# Designing a minibinder for a Bangiaceae COQ10 START domain protein

The target is the coenzyme Q-binding protein COQ10 START domain-containing protein from Bangiaceae.

Target sequence: MVKFSKTLHVAASRSRCFELLRDWSRASSWDPAIVESTKVPGQPTDAFGVGTKWNIQFQPSPDSKPMSVDYTTTTYDAGEAGTKSILGFTGNATFVRSIDTLEMTDAPGANGVPGTDVSYTADVRLRYLLAPFSFTLQGKMDDMAEPAMEGLQKFCDKNLV

Starting binder: NLSDEEKDKRFIRFIKRMAARFLKLLRKVLKGASPSEIEAIKNAADFQIDLFESLVKKNASDKIKDELLDFLDDFKDKVDEIIAEN

Structure prediction before any mutation:
């Protein structure tokens, strides 16, 4: 199992961050390794809660074939005022599983400016034939994590600040 | 404390052991595999080889890096050969 964690600050309220980040059809707008992201057809346009399904076309390098990863929203907690908001997504491909968690905590700035700390955690492992070699993921994840988190920062700033 | 030469030798042995273990598992899963399963296994193998290459590039000393990448090139040819036999 390979883990990654990063915290970002967004100058917007926690509820606005939650409402933006629950929509994983927009993941290709912030992660440069995601070439296409969609809500699986046949689901209500306004459905974002637990059980909502997304398809992510993941291409970590331009020379590789895109990998189709099927995500499901597995944690959906908007949180009460003064608490955390939590979004969890579980992704499956034939040989890869990922658990992605976003925790959003109120972090107002000076003079009452709204603010949120967004903590992104990914827990990734290889499956079946590849499972014994999961440790080999670490280098690739380290290379992809910083561009993805820079993209997430920019995406949040553009849409919420 | 391990010398740089001993660290290098241990890393070479480690990569070669992981590659050998992968070939053993590859042969096992190819037995009785359908054409669609063989294609999925080929894609998985290509993905794993890329990960071994990344591991070598990040962790091998400059002294042994080219040797190990050459080894992984030969390893890729062997993986392709085994898949083609099925």
């Amino acid at each position: 199992m390979v883990k990654f964690s990063k915290t970002l600050h967004v100058a917007a309220s926690r509820s606005r961050c939650f409402e933006l980040l629950r929509d994983w059809s927009r993941a290709s707008s912030w992660d440069p390794a995601i070439v296409e992201s969609t809500k699986v057809p046949g689901q209500p346009t306004d459905a974002f809660g637990v059980g909502t399904k997304w398809n992510i076309q993941f291409q970590p390098s331009p020379d590789s074939k895109p990998m189709s990863v099927d995500y499901t929203t597995t944690t959906y907690d908007a949180g009460e005022a003064g608490t955390k908001s939590i979004l969890g997504f579980t992704g499956n491909a034939t040989f890869v599983r990922s658990i992605d968690t976003l925790e959003m905590t109120d972090a107002p700035g000076a003079n009452g400016v709204p603010g949120t700390d967004v903590s992104y955690t990914a827990d990734v492992r290889l499956r079946y034939l590849l499972a014994p070699f999961s440790f080999t993921l670490q280098g690739k994840m380290d290379d992809m994590a910083e561009p993805a988190m820079e993209g997430l920062q920019k995406f949040c700033d553009k849409n919420l600040v | 404390n391990l010398s740089d030469e001993e660290k290098d030798k241990r890393f070479i042995r480690f990569i070669k052991r992981m590659a050998a273990r992968f070939l053993k598992l590859l042969r096992k899963v190819l037995k009785g595999a359908s054409p669609s399963e063989i294609e999925a296994i080929k894609n998985a193998a290509d993905f794993q080889i890329d990960l071994f290459e990344s591991l070598v590039k990040k962790n091998a000393s400059d002294k042994i890096k080219d040797e190990l990448l050459d080894f992984l090139d030969d390893f890729k040819d062997k993986v392709d050969e085994i898949i083609a036999e099925n």

However plausible they look, all structures and binding effects here are computed, not measured.

## Along the binder's second helix

Q: The binder's Ser54 only grazes the target's Lys140. How is predicted binding affected by S54N?

A: Positively, and this variant becomes the running best. Asn54 rests against Lys140 and hydrogen-bonds to its backbone and to the target's Asp143. The longer amide probably reaches partners that serine cannot.

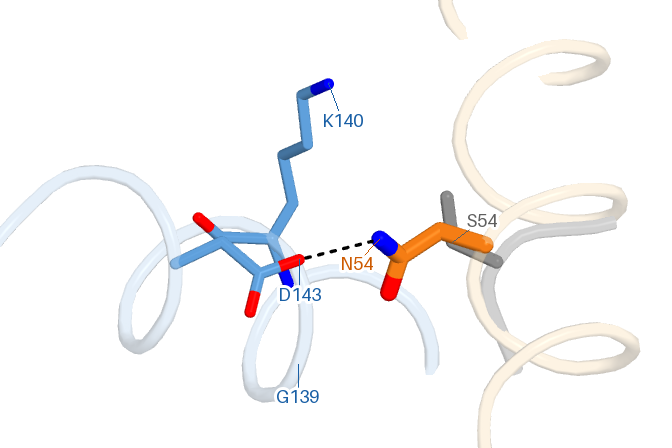
S54N near target Gly139, Lys140 and Asp143, with the old side chain gray, the new one orange and target residues blue. Each close-up shows one of several predicted models, with close polar atoms joined by dashes; the text counts only contacts that most of the models share.

Q: The binder's Gln48 lies against the target's Leu130 and Phe133 and hydrogen-bonds to Thr136. Is Q48I predicted to be affinity-enhancing, affinity-reducing or affinity-neutral?

A: Affinity-reducing, so it is dropped. Ile48 meets the target's Phe95 instead, and the binder shifts, pulling its Phe22 off target Leu129 and Phe133. Isoleucine cannot make the hydrogen bond, which may help hold the binder in register.

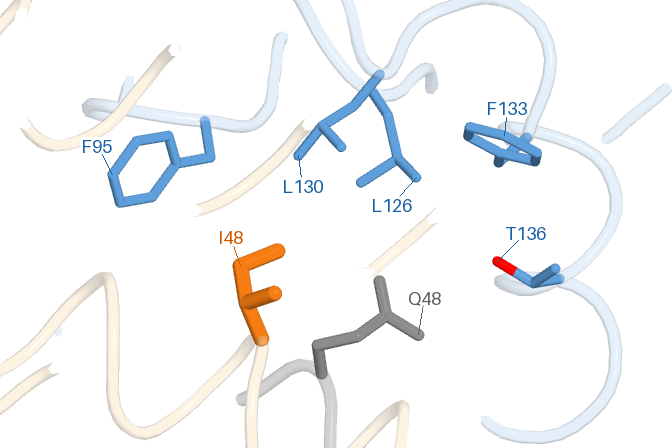
Q48I with target Phe95, Leu126, Leu130, Phe133 and Thr136.

Q: Besides Gln48's contacts, the binder has Phe47 on the target's Met67, and Phe52 on Phe133 and Thr136. How does predicted binding shift, if at all, with F47V, Q48N and F52Y together?

A: Sharply downward, with no reliable placement of the binder. Two side chains shrink and one gains a hydroxyl, which could spoil the fit, but no single swap can be blamed. None is kept.

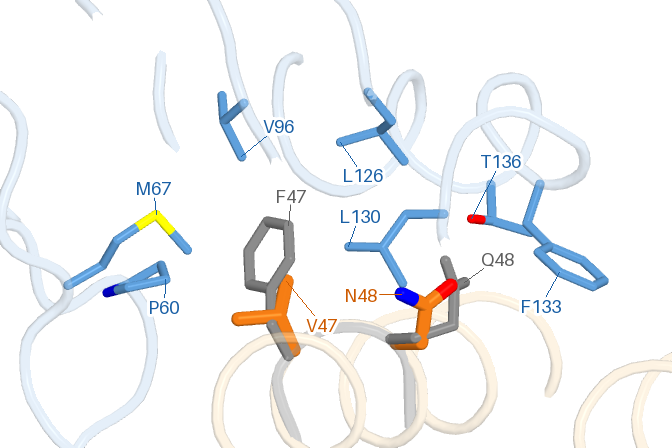
Q48N and F47V laid onto the earlier design's pose, near target Met67, Leu130, Phe133 and Thr136.

Q: The binder's Ala44 nestles against the target's Phe95 and Leu130. Is A44E a neutral change as far as predicted binding goes?

A: No, it is very detrimental, and is discarded. No credible complex emerges, probably because glutamate forces both bulk and charge into a tight, oily spot.

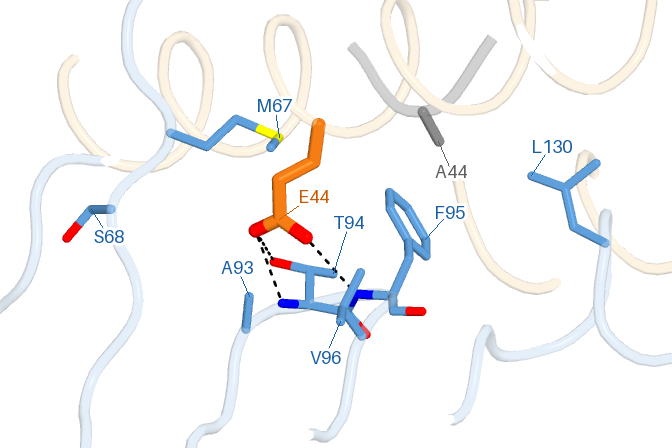
A44E among target residues including Phe95, Val96 and Leu130.

Q: The binder's Ala40 just brushes the target's Thr94 and Phe95. What does A40N do to predicted binding?

A: It weakens it greatly, and Ala40 stays. Asn40 contacts the target's Ser68 and hydrogen-bonds to its backbone, but the binder moves: its Met18 leaves target Phe135, and its Phe22 trades Leu129 and Phe133 for Phe95. The polar amide seems to favor a new partner at the expense of better packing elsewhere.

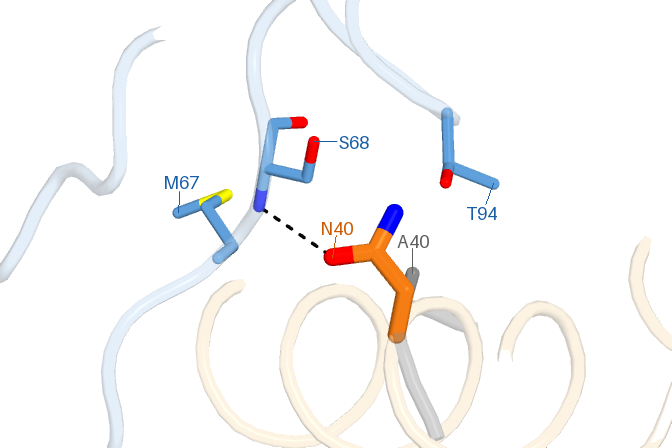
A40N near target Met67, Ser68 and Thr94, with the old binder laid onto the new pose.

Q: The binder's Leu55 makes faint contact with the target's Phe135 and Thr136. Categorise the expected effect of L55M: affinity-enhancing, affinity-reducing or affinity-neutral.

A: Affinity-reducing, so Leu55 stays. Met55 actually sits more fully against both residues, so the contacts do not explain the loss. Ordering methionine's flexible chain may carry a cost.

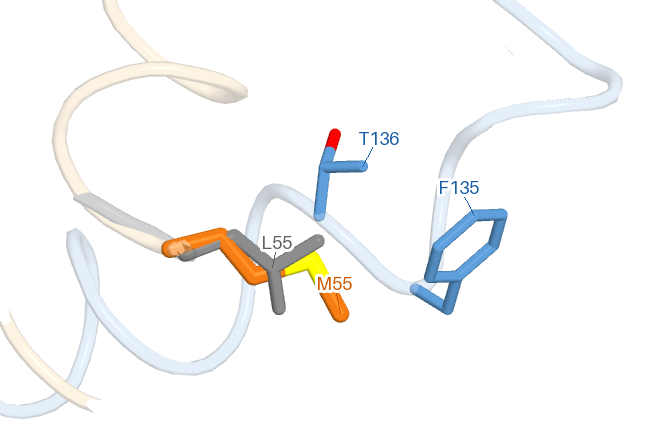
L55M beside target Phe135 and Thr136.

## Both helices and the target's loops

Q: The binder's Arg21, on the first helix, lies against the target's Pro132 and Phe133. Phe47 touches Met67, and Gln48 touches Leu130, Phe133 and Thr136. Can you tell me how modelled binding shifts with R21F, F47W and Q48M?

A: Far downward, and the variant is set aside. All three new residues keep the same neighbors, but Met48 cannot reproduce the hydrogen bond to Thr136. That loss or the extra aromatic bulk might be responsible; the swaps cannot be separated.

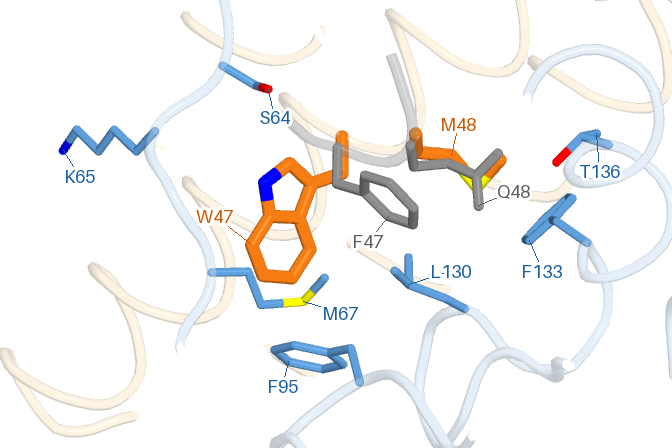
F47W and Q48M near target Met67, Leu130, Phe133 and Thr136.

Q: The binder's Lys42 has no lasting contact with the target. Is K42E neutral for predicted binding?

A: No, it is beneficial, and joins S54N in the running best. Glu42 lightly touches the target's Lys65, so the charge reversal plausibly turns repulsion into attraction. Elsewhere, binder Ala40 settles on target Thr94, Ile41 meets Phe95, and Asp50 hydrogen-bonds to Ser61.

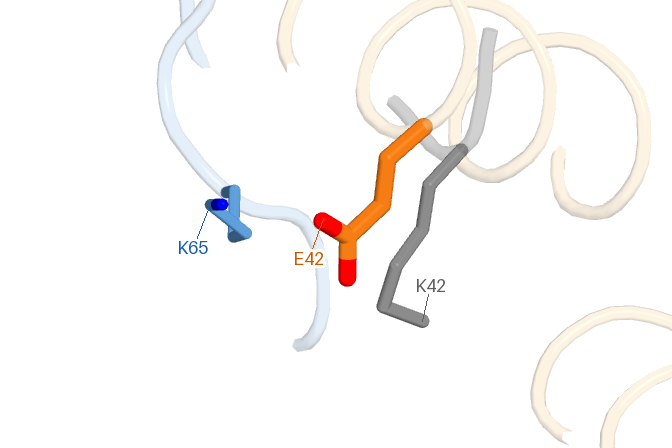
K42E beside target Lys65.

Q: The binder's Phe22 rests on the target's Leu129 and Phe133, Gln48 hydrogen-bonds to Thr136, and Lys58 touches Gly139 and forms a salt bridge with Asp143. How do F22I, Q48D and K58N together affect predicted binding?

A: Very negatively, leaving the binder's position uncertain, and none is retained. The variant removes a ring, puts a charge beside hydrophobic residues and gives up a salt bridge. Any of these could contribute.

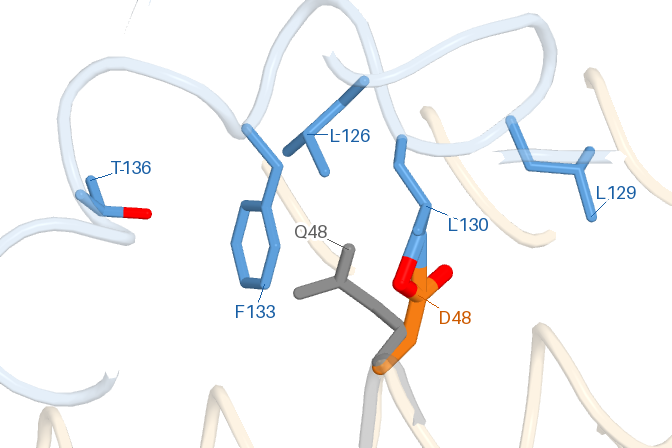
Q48D with target Leu126, Leu129, Leu130, Phe133 and Thr136.

Q: F22L alone replaces that binder ring on the target's Leu129 and Phe133. Is it expected to enhance affinity, reduce it or leave it alone?

A: To reduce it greatly, so Phe22 stays. Leu22 keeps Phe133 but loses Leu129, and the second helix loses contacts with target Thr94, Phe95 and Pro60. Leucine seems too small to span the patch and steady the binder.

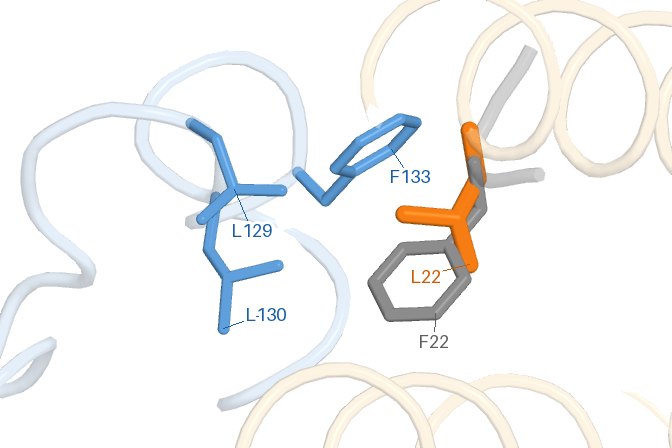
F22L with target Leu129, Leu130 and Phe133.

Q: The binder's Ala40 touches the target's Thr94, Asn43 skims Lys65, Pro66 and Met67, and Leu51 fits against Thr136, Leu137 and Lys140. Which way, if any, does predicted binding move with A40T, N43K and L51F?

A: Steeply downward, with no dependable docked arrangement, and the running best stands. Phe51 may crowd its site, or Lys43 may repel the target's Lys65, but neither is tested alone.

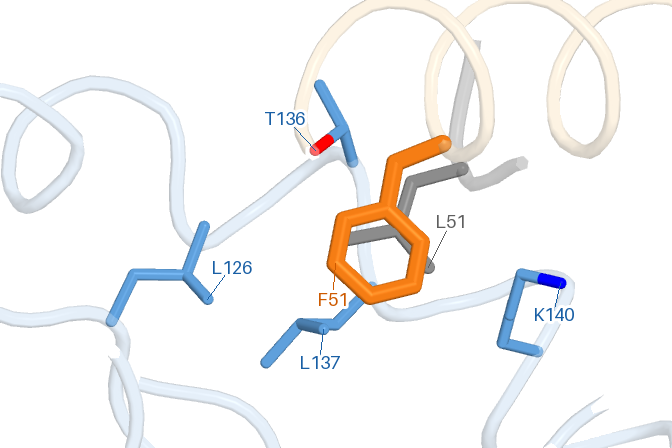
L51F with target Leu126, Thr136, Leu137 and Lys140.

## The first helix against Phe133 and Phe135 of the target

Q: The binder's Met18 touches the target's Phe133 and Phe135. Is M18Q a neutral change for predicted binding?

A: Yes, roughly neutral, and it is not adopted. Gln18 keeps Phe135 but loses Phe133. Its similar length may preserve enough packing for this position to tolerate a polar tip.

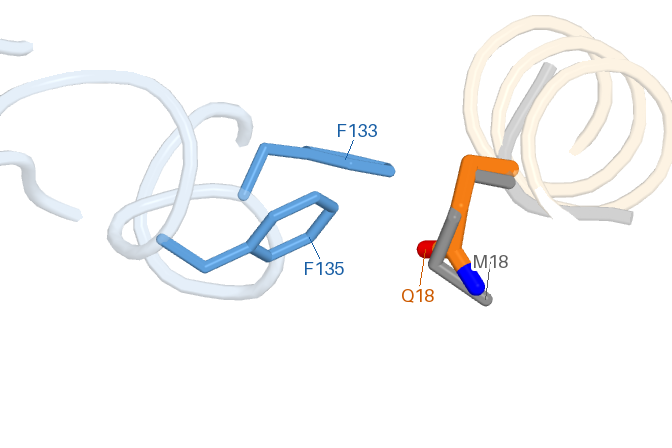
M18Q beside target Phe133 and Phe135.

Q: The binder's Phe22 still bridges the target's Leu129 and Phe133. How is modelled binding affected by F22M?

A: Very negatively, so it is dropped. Like leucine, Met22 holds only Phe133, and binder Leu55 also loses target Phe135. Hydrophobicity alone appears insufficient; the broad, flat ring probably matters.

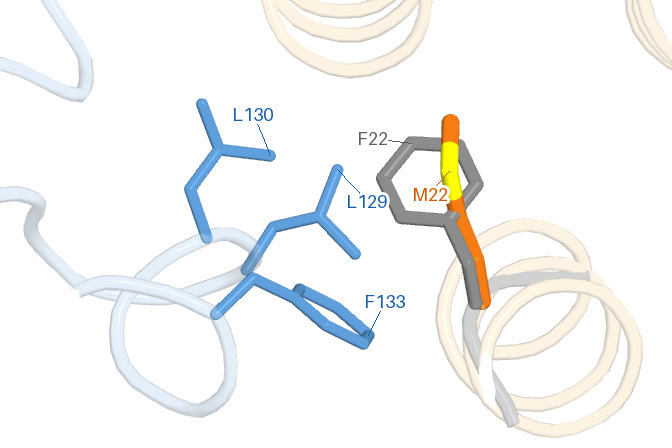
F22M with target Leu129, Leu130 and Phe133.

Q: The binder's Phe14 leans on the target's Phe135. Categorise F14L by its predicted effect on affinity: enhancing, reducing or neutral.

A: Reducing, and Phe14 stays. Leu14 has no stable target contact. Binder Phe22 picks up target Leu130, but the second helix loses contacts with Thr94, Val96 and Phe135. Leucine probably lacks the reach of the ring.

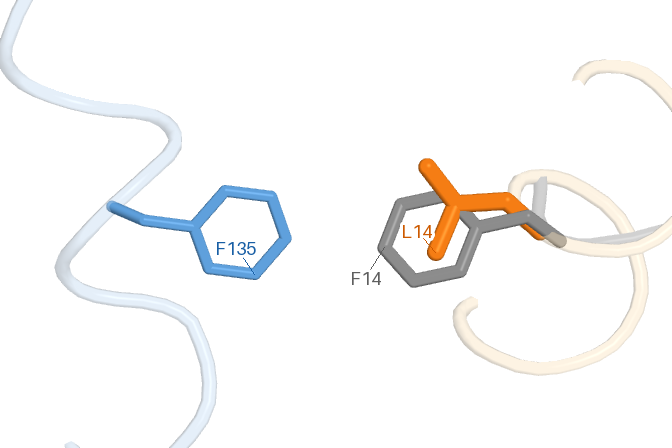
F14L beside target Phe135.

## The flanks of the interface

Q: The binder's Ile15 makes no consistent target contact, Ala40 touches the target's Thr94, and Leu55 touches Phe135. Could you tell me how predicted binding shifts with I15M, A40V and L55Y?

A: It shifts upward, and all three enter the running best. Met15 remains out of steady contact, Val40 adds the target's Phe95 to Thr94, and Tyr55 covers both Phe135 and Thr136. Valine offers nonpolar surface where asparagine offered an amide, and tyrosine a rigid ring where methionine was flexible. Either could help, but the gain belongs to the three together.

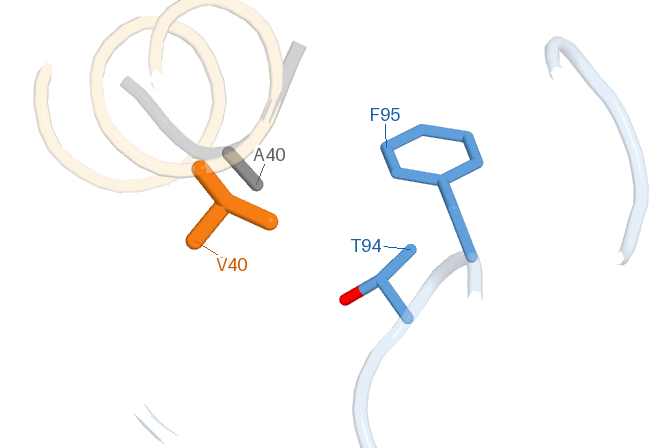
A40V beside target Thr94 and Phe95.

## The whole interface

The best design carries I15M, A40V, K42E, S54N and L55Y, and is predicted to bind far better than the starting binder, with a confidently modelled interface.

Final binder: NLSDEEKDKRFIRFMKRMAARFLKLLRKVLKGASPSEIEVIENAADFQIDLFENYVKKNASDKIKDELLDFLDDFKDKVDEIIAEN

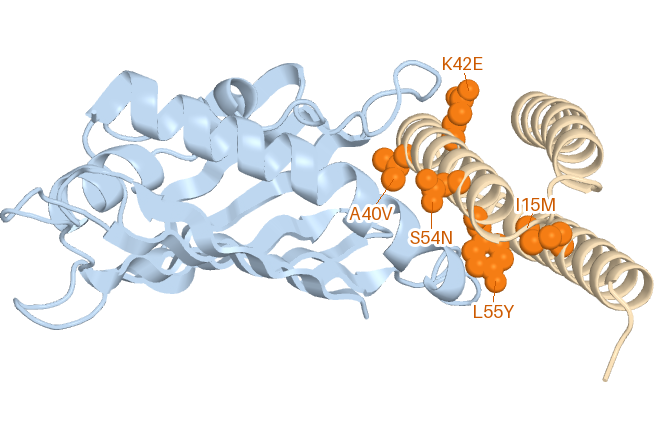
The final complex, with the target pale blue, the binder pale orange and side chains that differ from the start as orange spheres.

## What this target wants from a binder

The predictions favor aromatic rings on the binder's first helix: Phe22 across the target's Leu129 and Phe133, and Phe14 on Phe135. Nonaromatic replacements fare worse at both, whereas position 18 accepts glutamine.

On the second helix, they favor small Ala44 against the target's Phe95 and Leu130, and Gln48 with its hydrogen bond to Thr136. Every variant that alters Gln48 is predicted to bind less well, though only isoleucine is tried alone. Binder Phe47, Leu51 and Phe52 supply further hydrophobic packing and are changed only in groups. Val40 and Tyr55 extend that surface, with support only as a set with Met15.

Around this core, the predictions favor complementary polar groups. Binder Asn54 hydrogen-bonds to the target's Lys140 backbone and Asp143, while in the final model Glu42, Asp50 and Lys58 form salt bridges with target Lys65, Lys140 and Asp143, respectively.

They disfavor a bulky charge at binder position 44, asparagine at 40 and methionine at 55. The last two show that a new hydrogen bond or closer packing need not improve predicted binding.